Researcher: The target is a NUDIX hydrolase from Candidatus Saccharibacteria bacterium: MSEMVQLVDEDGNFQRAVERDEVDEYPDLHMVIVELVLMNSVGEFLYHERHPSKSEAGKIDHVCGAVREGETPEEAARREALEEVELEVGELKEVARGVNEYGRYRMLFVGEFDQVPTLSPTNEEASYVAKATLDELQAIQTAGQLFVNSFFSSIDQAVSI

The starting minibinder is: MSVREKMTPEERRVYDRFVADARAAGAIDPSVIQFLVRQAVEDPLAGIMFLAYKEYRAERRAQ

Computed backbone of the complex, before any changes:
Amino acid sequence: MSEMVQLVDEDGNFQRAVERDEVDEYPDLHMVIVELVLMNSVGEFLYHERHPSKSEAGKIDHVCGAVREGETPEEAARREALEEVELEVGELKEVARGVNEYGRYRMLFVGEFDQVPTLSPTNEEASYVAKATLDELQAIQTAGQLFVNSFFSSIDQAVSI
Amino acid sequence: MSVREKMTPEERRVYDRFVADARAAGAIDPSVIQFLVRQAVEDPLAGIMFLAYKEYRAERRAQ
């Protein structure tokens, strides 16, 4: 059974809920996704490596996922944080929204973390979770580590608030 | 082309020693990733070691 996800128009107005595998049948509508940048008080960002079973496997990413039928975007961000990096987040602040270059209606949240979680061995979302400063992330990018396309721009949006 | 194939001969020697040592020691401490990433800011070779360590971990998870 695929999960039921929300589709919106370009302005973010709800249109319908569909099964995840039916999203491509509505090319004029946009699946709502959340992205969550997690920062601590000393300027470090939580990040994870996408699990080998996922698309873009091995790339470094932020917490992200589709908004399900019946949940708010903030609830989706909390659920995805728990599922992907096994972190219970506190207060979240939405800092940006709109249709991205992949045709998704993306809503960007910022939250805080205190300690890097220890992932359960059964986690199938992330190979590992870690923390780093922006300089450290840029250094491994220079070394050849791949990141999802939005990774650094989402950090830029998060810190510009 | 692999990360190793792009290295200078000096980098390759360090890389091969790191991989050999990691295999001989068994499981690597999970904090090694954060250490290597931190060191990569000042030492490009540490960034290369980070990528090598990830390839080793990927091989172990596939088994």

Modeller: All structures and binding effects here are computed, and would take experiments to confirm.

Researcher: Binder Glu5 sits in a loop, with no lasting target contact. Would Glu5Asp be a gain or a loss for binding?

Modeller: Neither, by prediction, so the starting design remains the incumbent. Asp5 also makes no lasting contact, which probably explains why shortening this side chain matters little.

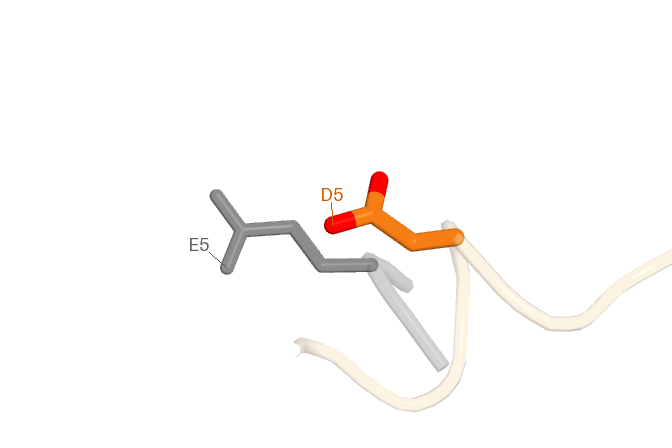
Glu5Asp is shown with the old side chain gray and the new one orange; target residues, blue in these close-ups, are too distant to appear. These views use one predicted model apiece and draw its polar contacts as dashes; the text goes by what most predictions agree on, which may be fewer bonds.

Researcher: In binder helix 3, Phe50 rests against target Ile140 and Gln145, while Arg61 grazes target His51 and Ser127. Do Phe50Trp and Arg61Glu leave binding better or worse?

Modeller: Far worse in the prediction, with no reliable bound arrangement. Tryptophan may be too bulky, but the charge reversal at 61 could also contribute.

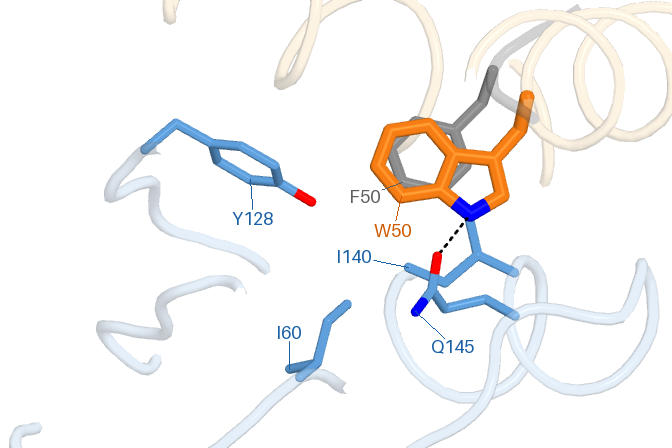
Phe50Trp is shown with target Ile60, Tyr128, Ile140 and Gln145.

Researcher: Gln34, in binder helix 2, contacts target Ala130 and hydrogen-bonds to the target's Lys131 backbone. Gly47, in helix 3, skims target Ala143. How would affinity compare with Gln34Tyr and Gly47Leu?

Modeller: Predicted affinity is much lower, and the binder cannot be placed confidently. Both mutations add bulk, so either might crowd the interface.

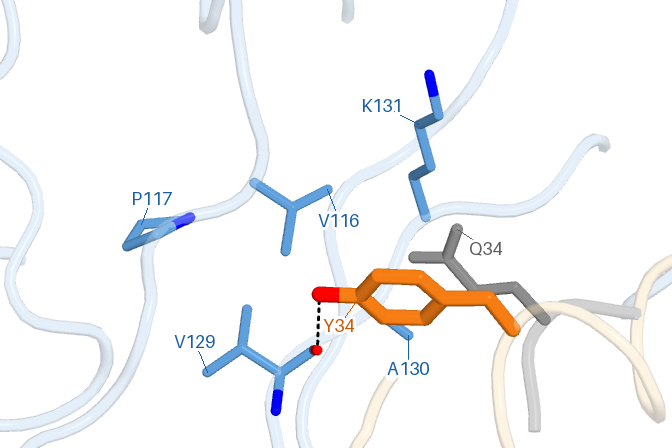
Gln34Tyr is shown with target Val129, Ala130 and Lys131.

Researcher: Binder Arg57, in helix 3, hydrogen-bonds to the target's Ser127 backbone and leans on its Tyr128. Does the binder attach better with Arg57Ile, Gln34Leu and Phe50Tyr together?

Modeller: Yes, it is predicted to attach far better, and this variant becomes the incumbent. Leu34 lies against target Ala130 and Lys131, and Ile57 against target Ser127 and Tyr128. Tyr50 keeps the ring's packing and adds hydrogen bonds to target Tyr128 and Gln145. Binder Arg61 now bonds to the target backbone at Ser120, Pro121 and Ser127, though binder Arg38 stops packing against target Glu136. Added nonpolar contact may help, but no single mutation can take the credit.

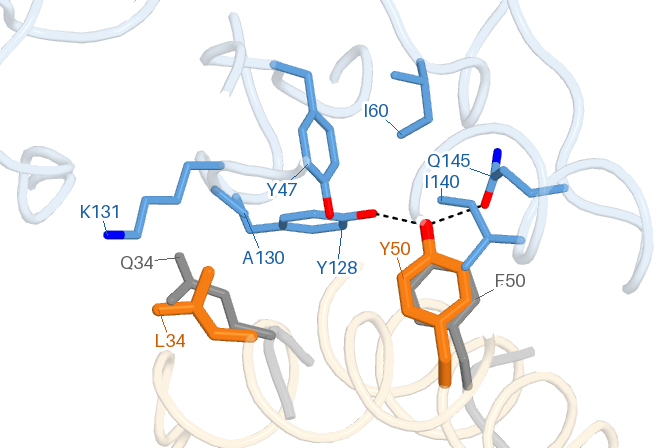
Phe50Tyr and Gln34Leu are shown with target Tyr128, Ala130, Lys131, Ile140 and Gln145.

Researcher: Besides those bonds, binder Arg61 contacts target Pro52 and Ser127. Binder Ala58 brushes both and target Glu49, while Val41, in helix 2, meets target Glu136. Are Val41Thr, Ala58Ser and Arg61His a gain or a loss?

Modeller: A large predicted loss. Thr41 contacts target Asp135 and Glu136, and Ser58 has no stable partner. His61 keeps the packing but not the backbone bonds, perhaps because it lacks arginine's reach. Binder Leu34, Ile57 and Ala62 also lose contacts.

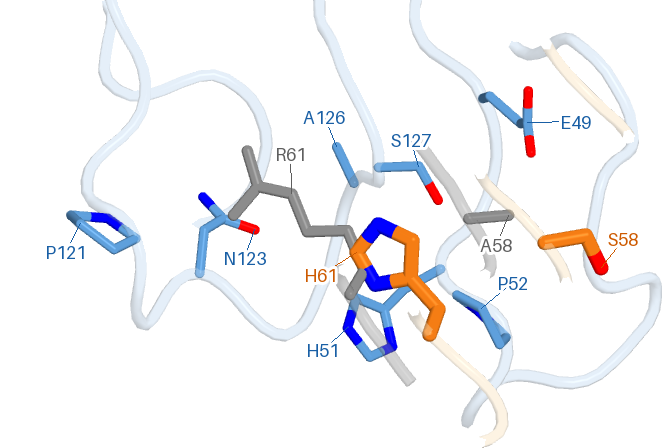
Arg61His and Ala58Ser are shown with target Glu49, Pro52, Pro121 and Ser127.

Researcher: Binder Leu34 lies against target Ala130 and Lys131, and Val37, a turn along helix 2, against target Glu136 and Ile140. Is binding better or worse with Leu34Ile and Val37Leu?

Modeller: Far worse as modelled, with no dependable complex. Both positions stay hydrophobic, which suggests that shape matters at one or both.

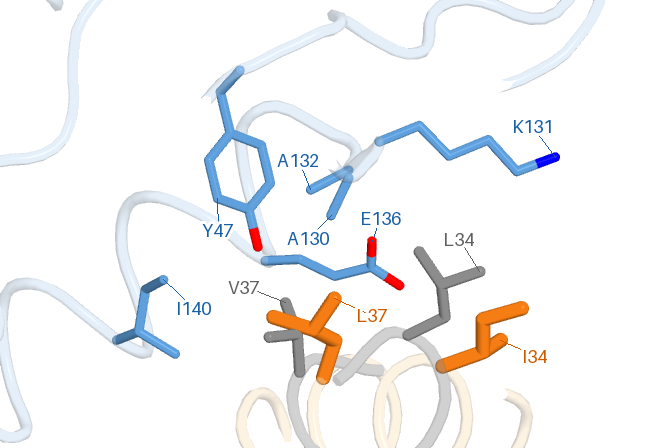
Val37Leu and Leu34Ile are shown with target Ala130, Lys131, Glu136 and Ile140.

Researcher: Binder Tyr50 hydrogen-bonds to target Tyr128 and Gln145, and packs against target Ile140 and Gln145. Imagine the incumbent with only Tyr50Phe. How does affinity compare?

Modeller: Predicted affinity is higher, making this the incumbent. Phe50 keeps the packing without the hydrogen bonds, and binder Lys54 gains packing against target Glu49. The hydroxyl's bonds may not repay the cost of taking it out of water.

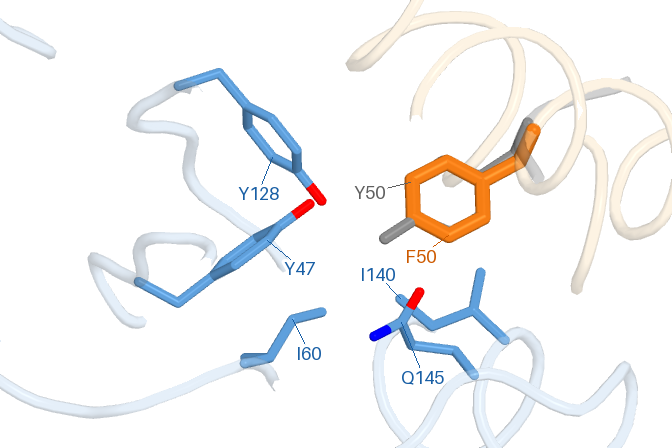
Tyr50Phe is shown with target Tyr128, Ile140 and Gln145.

Researcher: Lys54, in binder helix 3, forms a salt bridge with target Glu49 and touches target Gln145. Binder Leu34 meets target Lys131, and Val37 still meets target Glu136 and Ile140. Do Leu34Val, Val37Leu and Lys54Tyr improve attachment?

Modeller: No, predicted attachment is far poorer, with no trustworthy placement. Tyrosine cannot form the salt bridge, though the helix 2 mutations may hurt too.

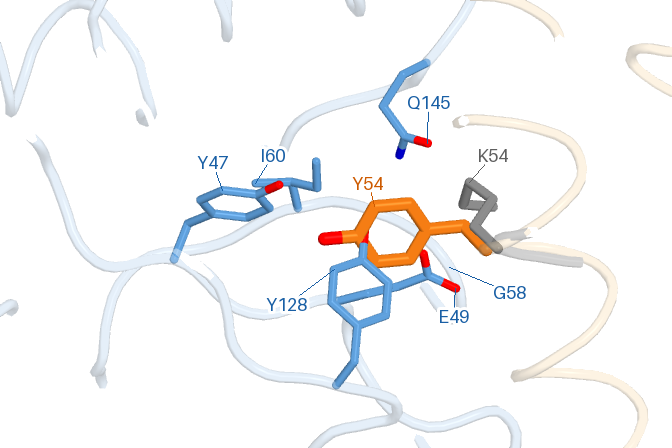
Lys54Tyr is laid onto the earlier design's pose, beside target Glu49, Tyr128 and Gln145.

Researcher: In binder helix 2, Ile33 rests on target Tyr128 and Arg38 pairs with target Glu136. Binder Ala58 still only brushes the target. Would Ile33Met, Arg38Ala and Ala58Ser be a gain or a loss?

Modeller: A large computed loss. Met33 keeps its partner, but Ala38 only grazes target Glu136 and Ser58 has no lasting contact. Binder Leu34, Ile57 and Arg61 lose some packing, although Lys54 gains a hydrogen bond to target Gln145. The missing salt bridge is one plausible cause.

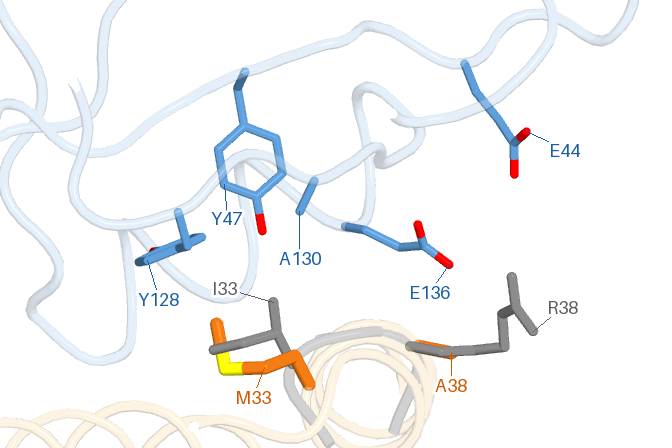
Ile33Met and Arg38Ala are shown with target Glu44, Tyr128 and Glu136.

Researcher: Binder Phe50 covers target Ile140 and Gln145, and Ile57 meets target Ser127 and Tyr128. Tell me whether Phe50Gln with Ile57Arg binds better or worse.

Modeller: Far worse, by prediction, and no convincing complex emerges. Since the starting design accommodates Arg57, losing the aromatic ring seems the likelier cause.

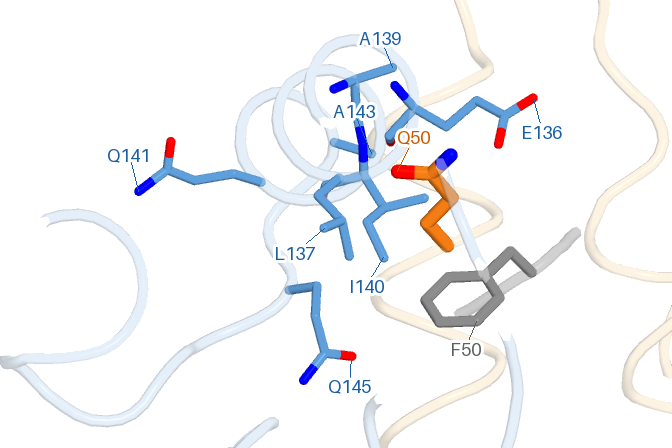
Phe50Gln is laid onto the earlier design's pose, beside target Ile140, Ala143 and Gln145.

Researcher: Binder Val41 sits against target Glu136. How would affinity compare with Val41Ala alone?

Modeller: Expected affinity is much lower. Ala41 merely skims target Ala139. Valine's branched side chain probably fills space beside the glutamate that a methyl group leaves empty.

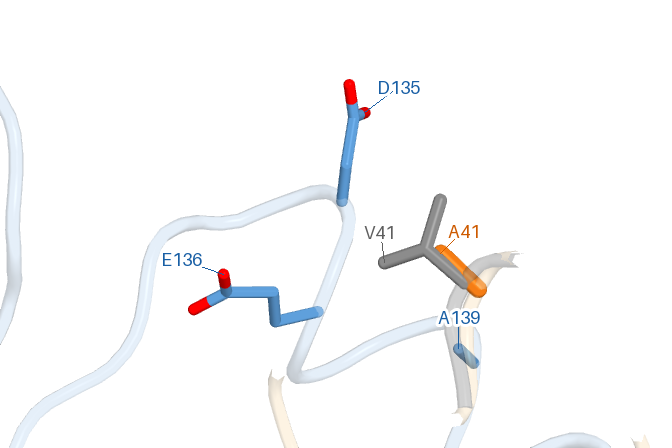
Val41Ala is shown with target Asp135, Glu136 and Ala139.

Researcher: Binder Val37 nestles against target Glu136 and Ile140. Does the binder attach better after Val37Gln?

Modeller: No, it is predicted to attach less well. Gln37 hydrogen-bonds to the target's Tyr47, Glu136 and Lys131 backbone, but gives up its Ile140 contact. Among other shifts, binder Phe50 loses packing with target Gln145, and binder Lys54 with target Glu49. The new polar bonds apparently do not make up for the lost fit.

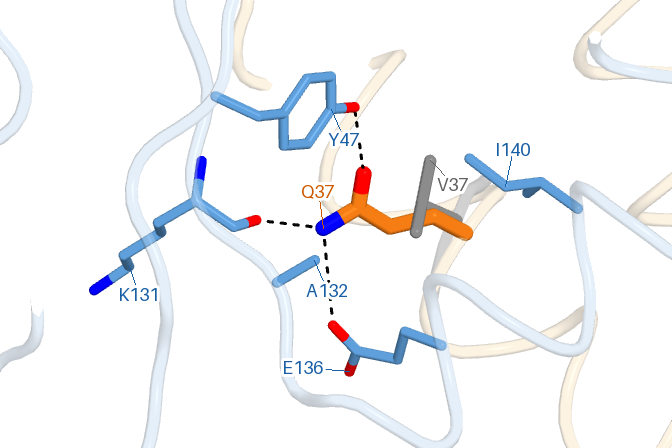
Val37Gln is shown with target Tyr47, Lys131, Glu136 and Ile140.

Researcher: Take that same valine and binder Lys54, which pairs with target Glu49. Are Val37Ile and Lys54Arg a gain or a loss?

Modeller: A large modelled loss, leaving the binder's position uncertain. Both mutations preserve chemistry but add size, so room may be tight at either site.

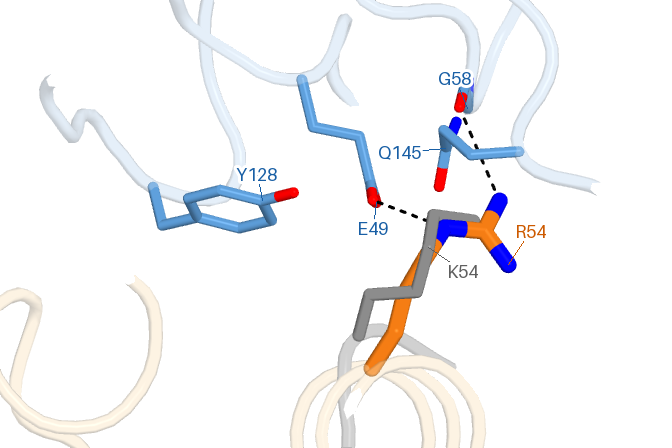
Lys54Arg is shown with target Glu49, Tyr128 and Gln145.

Researcher: Pro30, in binder helix 2, has no stable target contact, while Ile57 lies against target Ser127 and Tyr128. Do Pro30Asp and Ile57Arg leave binding better or worse?

Modeller: Better in the prediction, and this variant becomes the incumbent. Asp30 brushes target Tyr128, and Arg57 hydrogen-bonds to the target's Ser127 backbone. Binder Arg38 loses its salt bridge to target Glu136 and pairs with target Glu44, near the target's like-charged Lys131. Binder Val41 and Lys54 gain packing, while Val3 and Leu34 lose some. The backbone bond may help, but these mixed changes do not single out a cause.

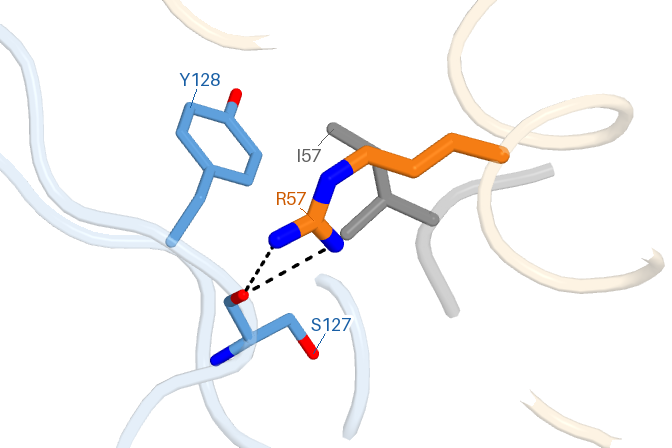
Ile57Arg is shown with target Ser127 and Tyr128.

Researcher: Binder Phe50 still spans target Ile140 and Gln145. How does a variant differing only by Phe50Leu compare in affinity?

Modeller: Its computed affinity is much lower. Leu50 reaches target Ile140 but not Gln145. Binder Arg38 loses its salt bridge and Leu51 its contact with target Ala143, although Lys54 and Arg57 gain contacts with target Tyr128. The site seems to need a broad, flat ring as well as hydrophobicity.

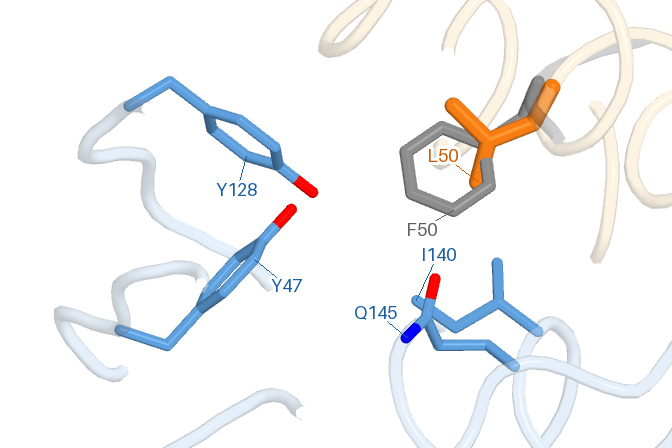
Phe50Leu is shown with target Tyr47, Tyr128, Ile140 and Gln145.

Researcher: Binder Arg38 pairs with target Glu44 and leans on target Glu136. Does attachment improve with Arg38Glu, plus Phe50Tyr at the ring over target Ile140?

Modeller: No, predicted attachment is far weaker. Glu38 scarcely reaches target Glu136, while Tyr50 again hydrogen-bonds to target Tyr128 and Gln145. The target's glutamates probably repel Glu38, and tyrosine already trails phenylalanine when compared alone.

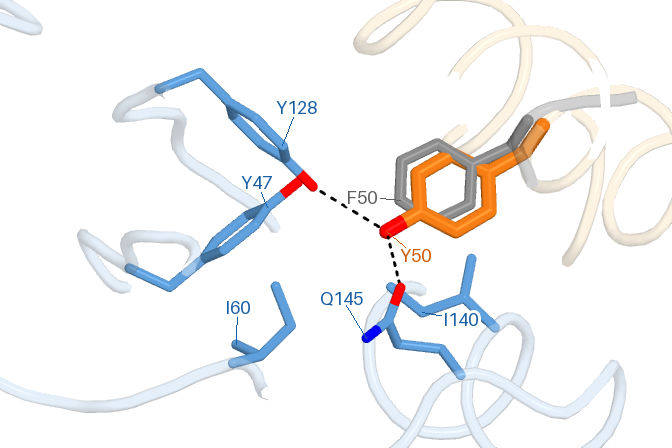
Phe50Tyr is shown with target Tyr128, Ile140 and Gln145.

Researcher: Binder Val41 contacts target Asp135 and Glu136, Gly47 skims target Ala143, and Arg57 bonds to the target's Ser127 backbone. Would Val41Arg, Gly47Ala and Arg57Leu be a gain or a loss?

Modeller: A large predicted loss. Arg41 keeps the same neighbours without forming a salt bridge, Ala47 meets target Ile140, and Leu57 has no lasting contact. Losing the hold at 57 may contribute, but the effects cannot be separated.

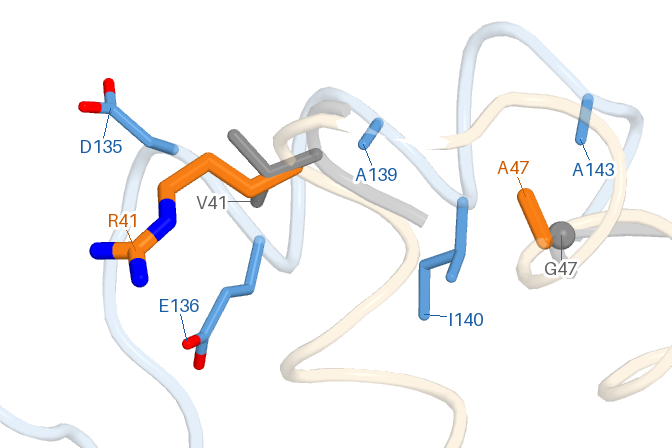
Val41Arg and Gly47Ala are shown with target Asp135, Glu136, Ile140 and Ala143.

Researcher: Binder Asp30 grazes target Tyr128, and Leu51, in helix 3, lies across target Ala143, Gly144 and Gln145. Is binding better or worse with Asp30Asn and Leu51Lys?

Modeller: Far worse as computed, with no reliable docking arrangement. Putting a charge where leucine packs is a plausible cause, though the mutation at 30 could matter.

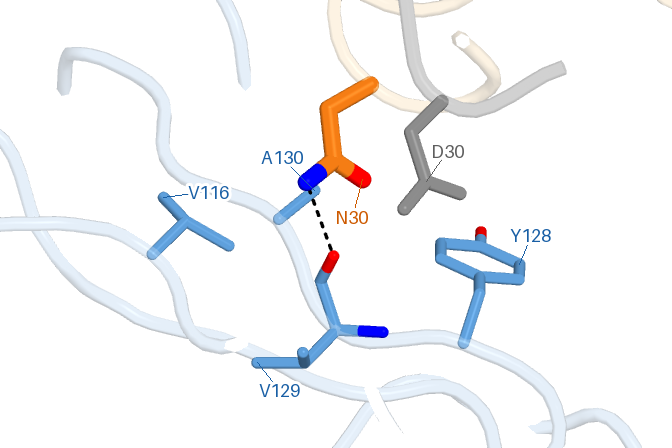
Asp30Asn is shown with target Val116, Tyr128, Val129 and Ala130.

Researcher: Binder Lys54 pairs with target Glu49, rests on target Tyr128 and hydrogen-bonds to target Gln145. Does the binder attach better after Lys54Tyr alone?

Modeller: No, it is expected to attach far less well, and its placement is uncertain. A rigid, neutral ring probably cannot replace lysine's flexible chain and charged tip.

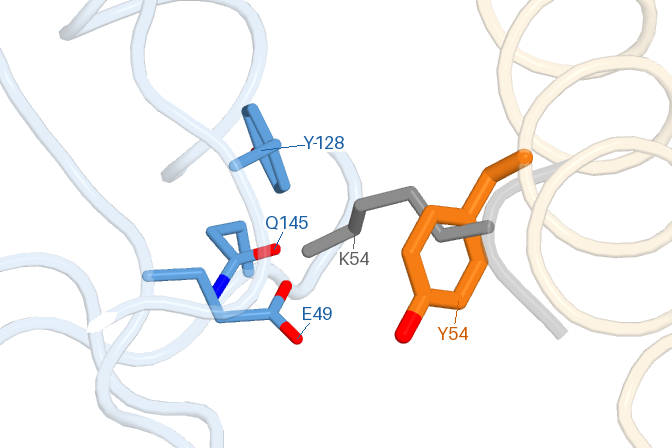
Lys54Tyr is laid onto the earlier design's pose, beside target Glu49, Tyr128 and Gln145.

Researcher: Which design is best overall?

Modeller: The incumbent, which has a confidently modelled interface and is predicted to bind far better than the start: MSVREKMTPEERRVYDRFVADARAAGAIDDSVILFLVRQAVEDPLAGIMFLAYKEYRAERRAQ

It carries Pro30Asp and Gln34Leu, with positions 50 and 57 back to their original residues. Neither retained mutation appears alone in a variant or makes firm target contact in the final complex, so their contacts do not explain the gain.

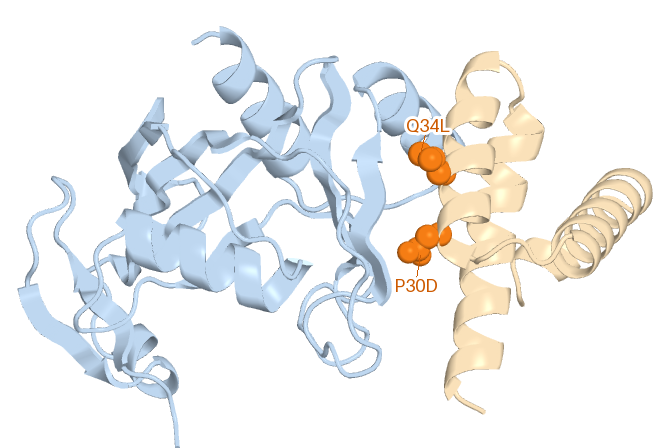
The final complex shows the target in pale blue and the binder in pale orange, with the Pro30Asp and Gln34Leu side chains as orange spheres.

Researcher: What does this target want from a binder?

Modeller: The predictions favor a closely fitted nonpolar patch on binder helices 2 and 3. That means compact valines at 37 and 41 against the target helix bearing Asp135, Glu136 and Ile140, phenylalanine at 50 over target Ile140 and Gln145, leucine at 51 along target Ala143 to Gln145, and isoleucine at 33 on target Tyr128.

Around that patch they favor positive side chains: binder Arg38 by target Glu44 and Glu136, and binder Lys54 by target Glu49. Binder Arg57 bonds to the target's Ser127 backbone, though isoleucine is also accommodated there. Aspartate at 30 and leucine at 34 are favored together.

They disfavor shrinking binder Val41 to alanine, replacing the ring at 50 with leucine, or putting tyrosine at 54. On the less certain evidence of combined mutations, they also disfavor enlarging Val37, removing the positive charge at 38, or adding one at 51. At 37 and 50, they prefer a well-fitting nonpolar side chain to one that makes extra hydrogen bonds.